Engineer: How does a nanobody hold a surface where acidic side chains and exposed backbone groups lie among a few hydrophobic patches? The target is a glutamine amidotransferase domain-containing protein from flowering plants (Mesangiospermae).

Target sequence: MKVVVADSADEATRRSSRRYALLLAAQDSEYVLKAYGGYFNVFVSAFGGGECKEEEAWDMFRAVDGELPAAEALAGYDGFVISGSPHDAYADELWILRLCLLVRDLVAARKRVLGICFGHQVICRALGGRVGKARTGGWDIGIREVTMAPTLPPCGFLHGLPPYAKITECHQDEVWEAPEGADVLAWSDKTGVEMFCVGDRVLGIQGHPEYTGDILLSLIDRLASSDSITMSFAEAVKRQLEATGPDREFWLKLCKSFLKTEEA

Starting nanobody: QVQLQESGGGLVQPGGSLRLSCTASESVFPNNTMGWYRQISGKERELVARIRRIGGVADYSDSVKGRFTITRDNTKNTVYLQMNSLKRGDTAVYYCNARVPTRRRIEDIWGQGTQVTVSS

Predicted complex (target, then binder):
Amino acid sequence: MKVVVADSADEATRRSSRRYALLLAAQDSEYVLKAYGGYFNVFVSAFGGGECKEEEAWDMFRAVDGELPAAEALAGYDGFVISGSPHDAYADELWILRLCLLVRDLVAARKRVLGICFGHQVICRALGGRVGKARTGGWDIGIREVTMAPTLPPCGFLHGLPPYAKITECHQDEVWEAPEGADVLAWSDKTGVEMFCVGDRVLGIQGHPEYTGDILLSLIDRLASSDSITMSFAEAVKRQLEATGPDREFWLKLCKSFLKTEEA
Amino acid sequence: QVQLQESGGGLVQPGGSLRLSCTASESVFPNNTMGWYRQISGKERELVARIRRIGGVADYSDSVKGRFTITRDNTKNTVYLQMNSLKRGDTAVYYCNARVPTRRRIEDIWGQGTQVTVSS
Repeated sequence: MKVVVADSADEATRRSSRRYALLLAAQDSEYVLKAYGGYFNVFVSAFGGGECKEEEAWDMFRAVDGELPAAEALAGYDGFVISGSPHDAYADELWILRLCLLVRDLVAARKRVLGICFGHQVICRALGGRVGKARTGGWDIGIREVTMAPTLPPCGFLHGLPPYAKITECHQDEVWEAPEGADVLAWSDKTGVEMFCVGDRVLGIQGHPEYTGDILLSLIDRLASSDSITMSFAEAVKRQLEATGPDREFWLKLCKSFLKTEEA
Repeated sequence: QVQLQESGGGLVQPGGSLRLSCTASESVFPNNTMGWYRQISGKERELVARIRRIGGVADYSDSVKGRFTITRDNTKNTVYLQMNSLKRGDTAVYYCNARVPTRRRIEDIWGQGTQVTVSS
């Protein structure tokens, strides 16, 4: 299987393979640029490939810069992923409002939409839910155990969920109330809604399946050096990361299953 | 709706022990987590200990590790907090908590609180 990376839709790839769009809601960090060539590569490495032998292509749109796919191009995509961001999903910045409108169009067109961190919150907002500052206050950073709902909607990608899983977290905001018609799929002690779906085509995850340990460590260092978190808090999280890690393989499989388990 | 009823608070000397209990009015979810928070006067409510229904795995705040033990009896819908080697800094109102998912949000269910006072 081959994953094709493109800045815009490739007509030949579009006709013979699955096609996904990454809507980047943040600028690339210096570390991620140097180590991975940008967040696009991180997401494609995490969510690309899988059990399917068909070719797939990934296009990048820098949503944070106001770059979104045209309405006419949406039909050519099998799924959409919205990245995390340091921006507040509840803010009234024009690019965020336009991203919310796009989400509504994608859902109306029955496209698969996966939101990660900021993207999880934007999907919630776009569909009429409520998002705001974390109710417990402060940052949720590190490895967080989430509890899965004991009764799940009958979606194939939810088959076999464990009762608990550990996920990488780095956020200050949360979904207070999922949209009408949603099902909350997971929660934690620090963050309320950790995962929700709307039917079988919309999935939001508050944590970061795509992060590796080094990416989180670089974020912790950046936050500490900018005084967004204390050095003692940063050191405590780093010790946690030495002792435990996320169930990354599980989360990646879940996201891939959601994006690619489309049957005729 | 689930209601939580705490008991077992009281006055104790430093170094003493108390056992708190919290009974849920009905069975909560199979995967639920129940726990204890405390509010020291003039401070925000903070986590003390939580325990999962399945597997009985417990988590503790650093301030109580090694001194407090949380357990649960699922047949009685009850969790217990055994507090040993109590210090004056443990004086607080202790609240039982359960997180209860609704379809669209997660709600915290709280007990009324029970006072623990550590004083000589």

Analyst: It has to replace the water around those polar groups with suitable partners. All structures and binding effects here are inferred by computation, not observed. Numbering is sequential along each chain, so residues above 120 are always the target's, and the lower ones we discuss are the binder's.

At the start, the binder's R50, R52 and R103 form salt bridges with target D189, E145 and D183, respectively, while R104 and R105 both pair with E177. Binder R99, P101 and I106 rest against target W187.

Engineer: What comes of N to G at position 32 with R to W at position 103?

Analyst: The pair is predicted to strongly destabilize the complex. N32 in CDR1 only grazes target Y164, but R103 in CDR3 has its salt bridge and a backbone-to-backbone hydrogen bond with target V184. The variant has no reliable pose, and neither mutation can be blamed alone.

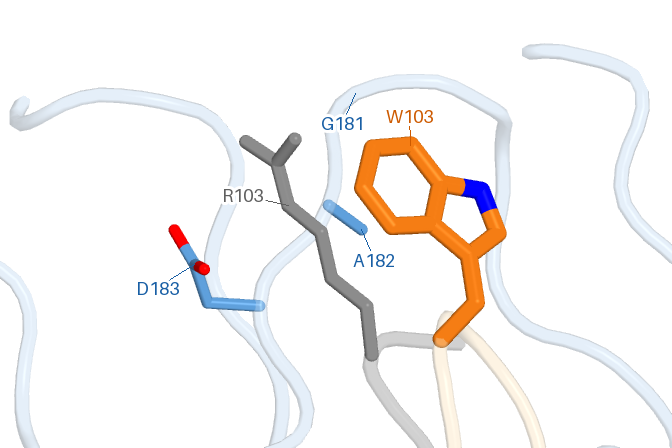
R to W at position 103 is shown near target G181, A182 and D183, with the old side chain gray, the new one orange and target residues blue. Dashes in these pictures mark polar contacts in a single prediction; a bond that most other predictions lack is treated as absent in the text.

Engineer: And R to I at position 52 with R to S at position 99?

Analyst: This step is predicted to destabilize the complex greatly. Isoleucine cannot replace the salt bridge from R52 to target E145, and serine is probably too short to span W187, S188 and D189 as R99 does. That is chemical inference, since the variant cannot be placed with confidence.

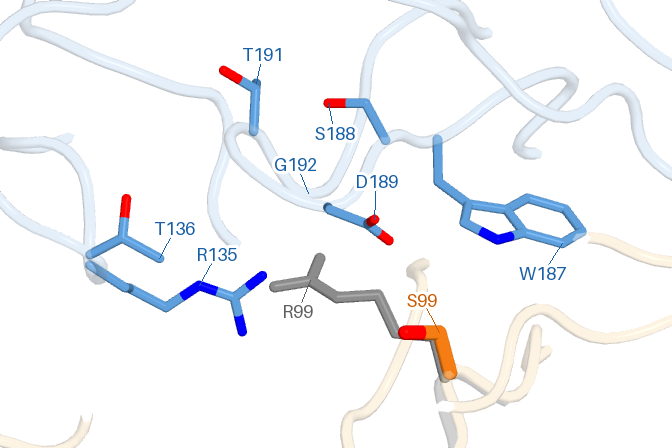
R to S at position 99, overlaid on the earlier pose, is shown near target R135, W187, S188 and D189.

Engineer: What about T to D at position 33 with R to K at position 99?

Analyst: Together they are predicted to stabilize the complex, and both carry forward. Where T33 only brushes the target, D33 hydrogen-bonds to T147 and Y164. K99 stays against W187 and D189, giving up arginine's hydrogen bonds but also its closeness to the like-charged target R135. Either change could outweigh the contacts that CDR1 loses with P150 and M148.

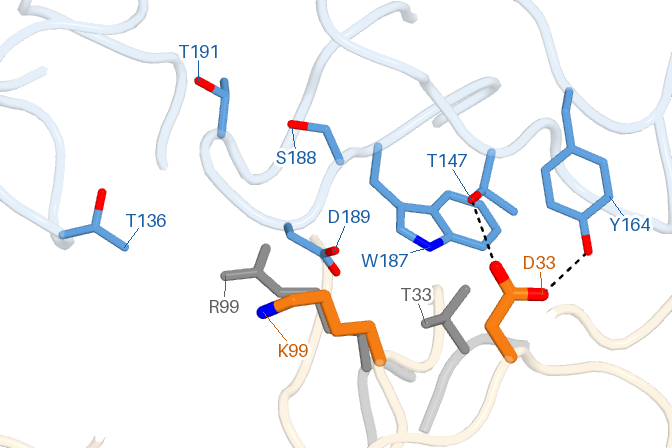
T to D at position 33 and R to K at position 99 appear with target T147, Y164, W187 and D189.

Engineer: From that design, what does R to D at position 53 do?

Analyst: It is predicted to destabilize the complex severely. R53 in CDR2 donates a hydrogen bond to the backbone of target M148, and its own backbone bonds to Y164. No dependable pose emerges for aspartate, which is shorter and cannot donate to a carbonyl, a plausible cause.

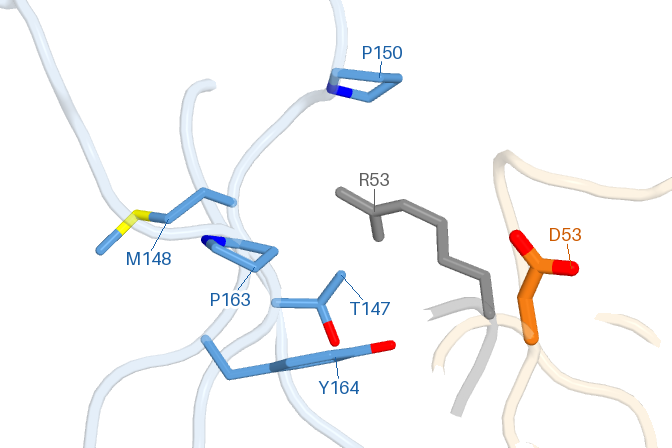
R to D at position 53 is shown beside target M148, P150 and Y164.

Engineer: How does P to N at position 101 fare?

Analyst: This mutation is predicted to stabilize the complex and joins the best design so far. Proline simply lies against target W187. Asparagine keeps that contact, touches V184 and hydrogen-bonds to its backbone, while binder R103 gains packing on D183. Satisfying a backbone group likely explains the benefit.

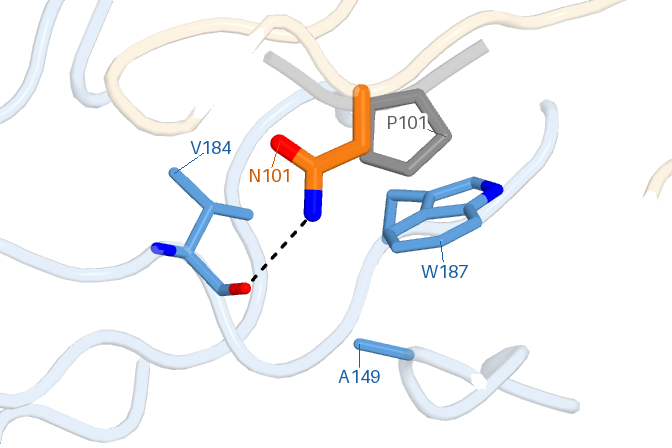
P to N at position 101 appears with target A149, V184 and W187.

Engineer: Take N to Y at position 31, D to T at position 33 and R to H at position 104.

Analyst: The combination is predicted to strongly destabilize the complex. N31 has little contact to lose, but D33 bonds to target T147 and Y164, and R104 pairs with E177 and bonds to the backbone of A178 and P179. A shorter, mostly neutral histidine seems a poor substitute, though without a credible pose the causes stay unresolved.

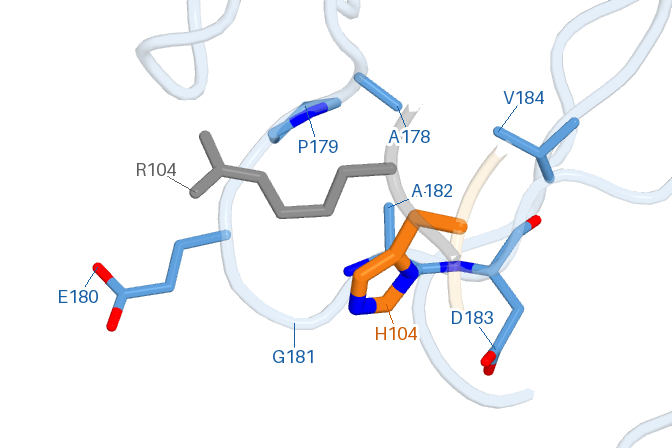
R to H at position 104, overlaid on the earlier pose, is shown along target A178 through V184.

Engineer: What about R to Y at position 103 alone?

Analyst: Tyrosine is predicted to destabilize the complex greatly. It just skims target A182, losing both the D183 salt bridge and the backbone pairing with V184. Binder R50, N101 and R104 each lose a contact too, suggesting that the ring disturbs how the binder sits.

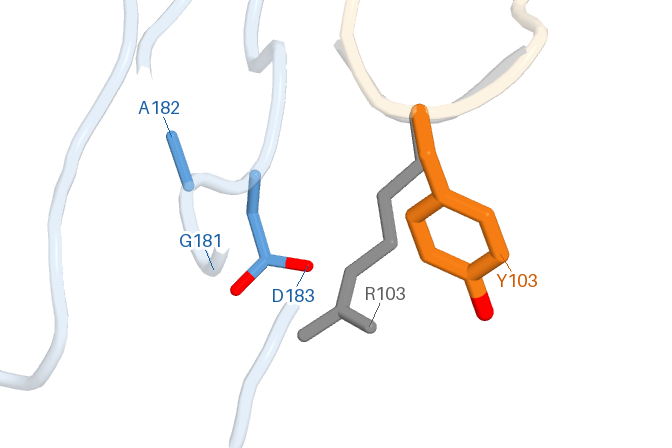
R to Y at position 103 appears beside target G181, A182 and D183.

Engineer: And D to E at position 33, R to H at position 52 and K to R at position 99?

Analyst: These are predicted to destabilize the complex by a wide margin. E33 bonds to target T147 but no longer to Y164. H52 still touches Y164 but lacks the E145 salt bridge, and R99 trades lysine's packing for a hydrogen bond to the S188 backbone. Any of these losses may contribute.

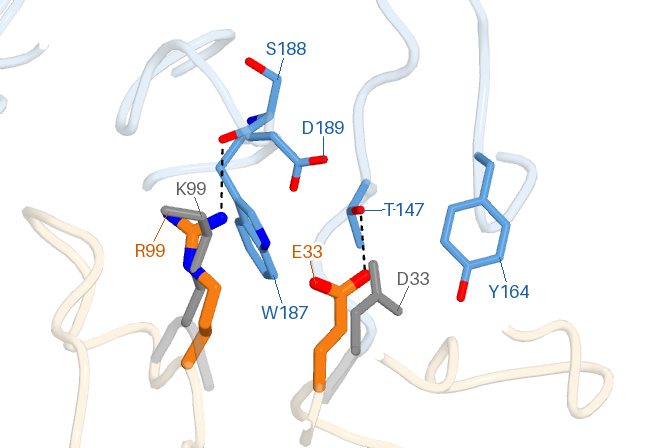
D to E at position 33 and K to R at position 99 are shown with target T147, Y164, W187 and S188.

Engineer: Consider N to S at position 32, I to V at position 54 and I to V at position 106.

Analyst: This step is predicted to stabilize the complex, so all three are kept. V54 retains target P163 and adds packing and a backbone hydrogen bond with Y164. V106 keeps W187 and G192 but leaves V184, and position 32 has no lasting contact either way. Binder R50, R53 and K99 each lose a contact, so the contacts only partly explain the gain.

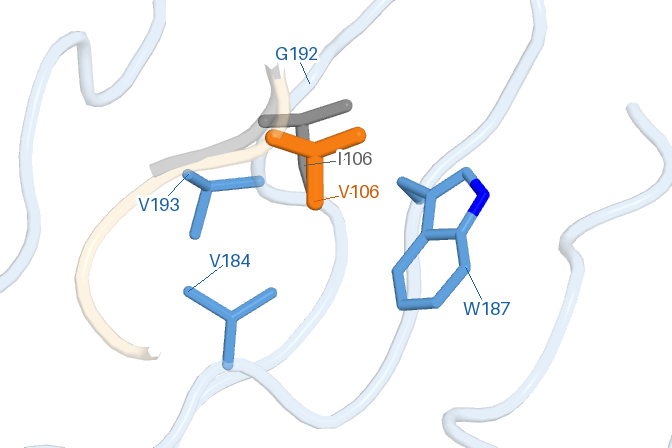
I to V at position 106 appears with target V184, W187, G192 and V193.

Engineer: What follows from R to K at position 52 with V to R at position 106?

Analyst: They are predicted to severely destabilize the complex, leaving no trustworthy pose. V106 sits against target W187 and G192, where a long, charged side chain may fit badly. Lysine keeps the charge that R52 offers to E145, but its effect is not isolated here.

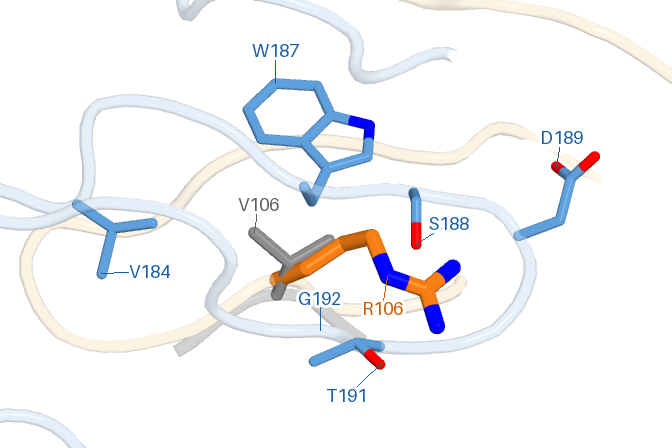
V to R at position 106 is shown near target V184, W187, D189 and G192.

Engineer: How about M to I at position 34 with T to L at position 102?

Analyst: The pair is predicted to stabilize the complex and is carried forward. Neither position touches the target consistently, before or after. Elsewhere, R53 and R104 regain hydrogen bonds to the backbone of target M148 and P179, R105 is no longer near the like-charged R130, and V54 loses its bond to Y164. An indirect effect on loop shape is possible.

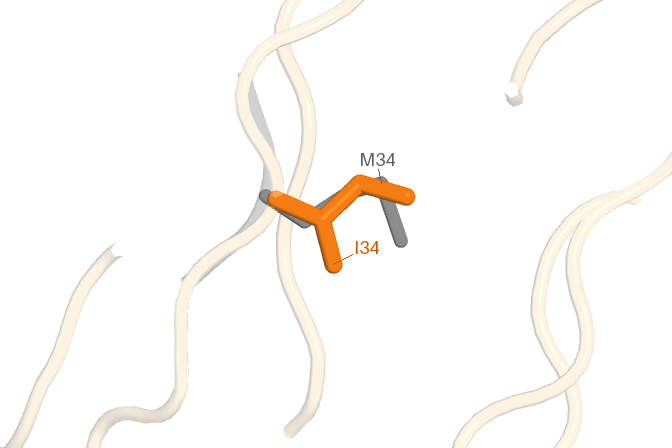
M to I at position 34 is shown with no target residue close enough to draw.

Engineer: Then D to A at position 33, N to Y at position 101 and V to F at position 106?

Analyst: That set is predicted to strongly destabilize the complex. Alanine cannot make the side-chain hydrogen bond from D33 to target Y164, and two new rings may crowd W187, where N101 and V106 sit. The variant's placement is too uncertain to confirm either idea.

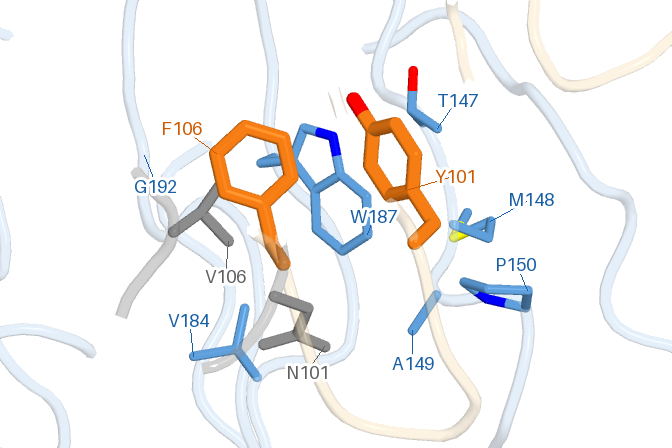
N to Y at position 101 and V to F at position 106, overlaid on the earlier pose, appear near target V184, W187 and G192.

Engineer: What does R to Y at position 104 do?

Analyst: It is predicted to destabilize the complex. Tyrosine keeps the backbone pairing with target A178 and finds a hydrogen bond to G181, but gives up the E177 salt bridge. Neighbouring R103 also loses its links to D183 and V184, so the new contacts apparently fail to cover the cost.

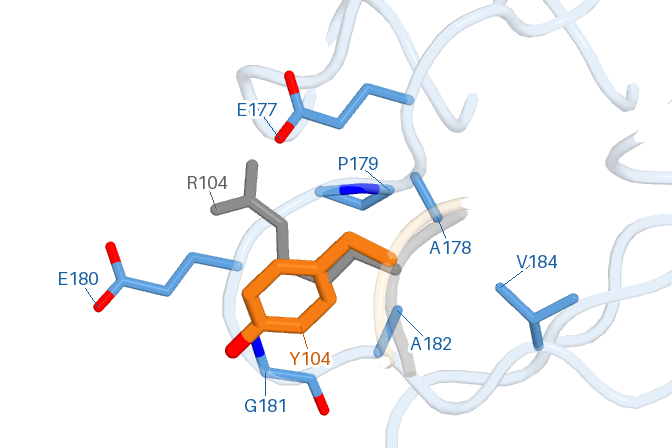
R to Y at position 104 is shown along target E177 through A182.

Engineer: And R to Q at position 103?

Analyst: Glutamine is predicted to leave stability about unchanged, and the best design so far keeps arginine. The salt bridge to target D183 goes, but the backbone pairing with V184 survives and a hydrogen bond to A182 appears. Set beside tyrosine at this position, that suggests the charge is replaceable if the loop stays seated.

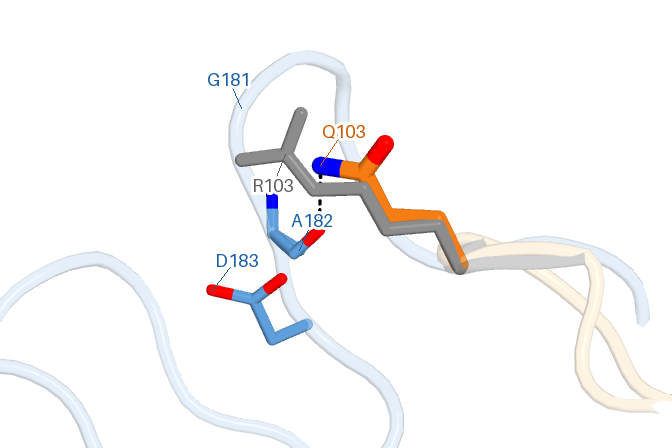
R to Q at position 103 appears beside target G181, A182 and D183.

Engineer: What about R to K at position 52 with R to Y at position 53?

Analyst: This step is predicted to destabilize the complex, for reasons the contacts do not reveal. K52 keeps the salt bridge to target E145, Y53 keeps the bonds to M148 and Y164 while adding packing, and binder D33 and V54 gain contacts as well.

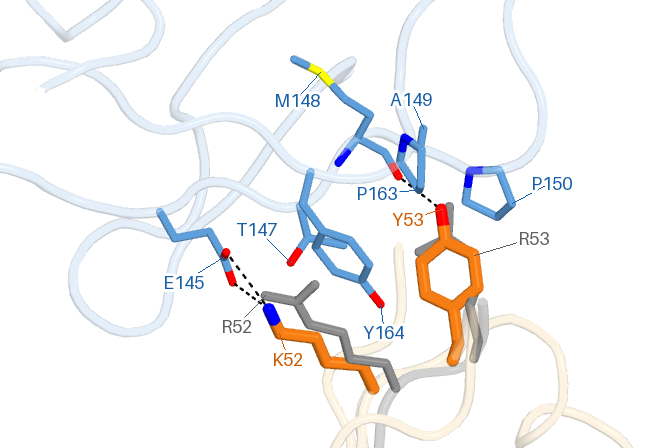
R to K at position 52 and R to Y at position 53 are shown with target E145, M148, P150 and Y164.

Engineer: And R to L at position 50 with N to R at position 101?

Analyst: Together they are predicted to destabilize the complex greatly. L50 loses the salt bridge to target D189, while R101 keeps V184 and W187 and reaches A149 and T151. The missing charge pair or the cost of accommodating arginine could be responsible.

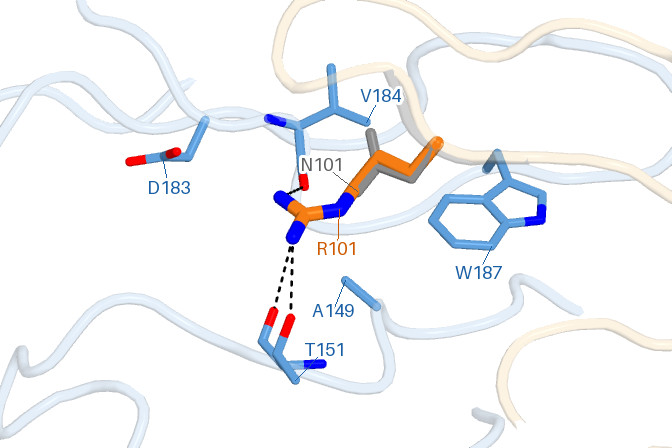
N to R at position 101 appears with target A149, T151, V184 and W187.

Engineer: Which design is best overall?

Analyst: The one carrying S32, D33, I34, V54, K99, N101, L102 and V106. Its complex is predicted to be far more stable than the starting one, with a confidently modelled interface.

Final sequence: QVQLQESGGGLVQPGGSLRLSCTASESVFPNSDIGWYRQISGKERELVARIRRVGGVADYSDSVKGRFTITRDNTKNTVYLQMNSLKRGDTAVYYCNAKVNLRRRVEDIWGQGTQVTVSS

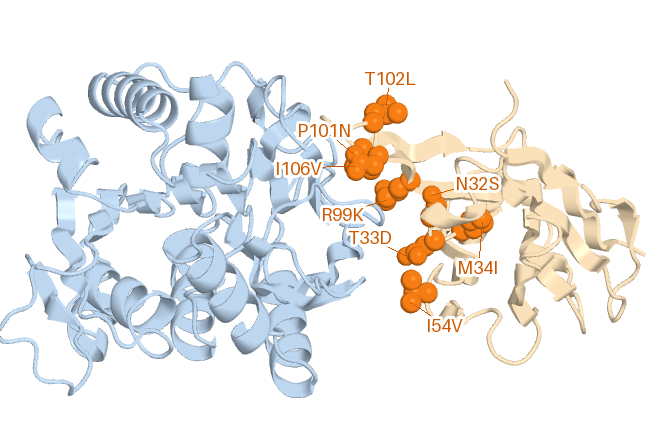
The whole final complex is shown with the target pale blue, the binder pale orange and side chains that differ from the start as orange spheres.

Engineer: So what does this target want from a binder?

Analyst: The predictions favor positive side chains facing its acids and hydrogen bonds to its backbone. Single mutations support binder R104 at target E177 and the adjoining loop, R53 over aspartate near M148, and N101 over proline at V184. Position 103 accepts arginine or glutamine, with its backbone paired to V184.

With less certainty, because the mutations come in groups, they favor R50 at D189, R52 at E145, D33 at Y164, V54 at P163, and K99 and a compact V106 against W187. They argue against aromatic rings at 103 or 104, an acid at 53 and, more tentatively, bulky replacements at 101 or 106.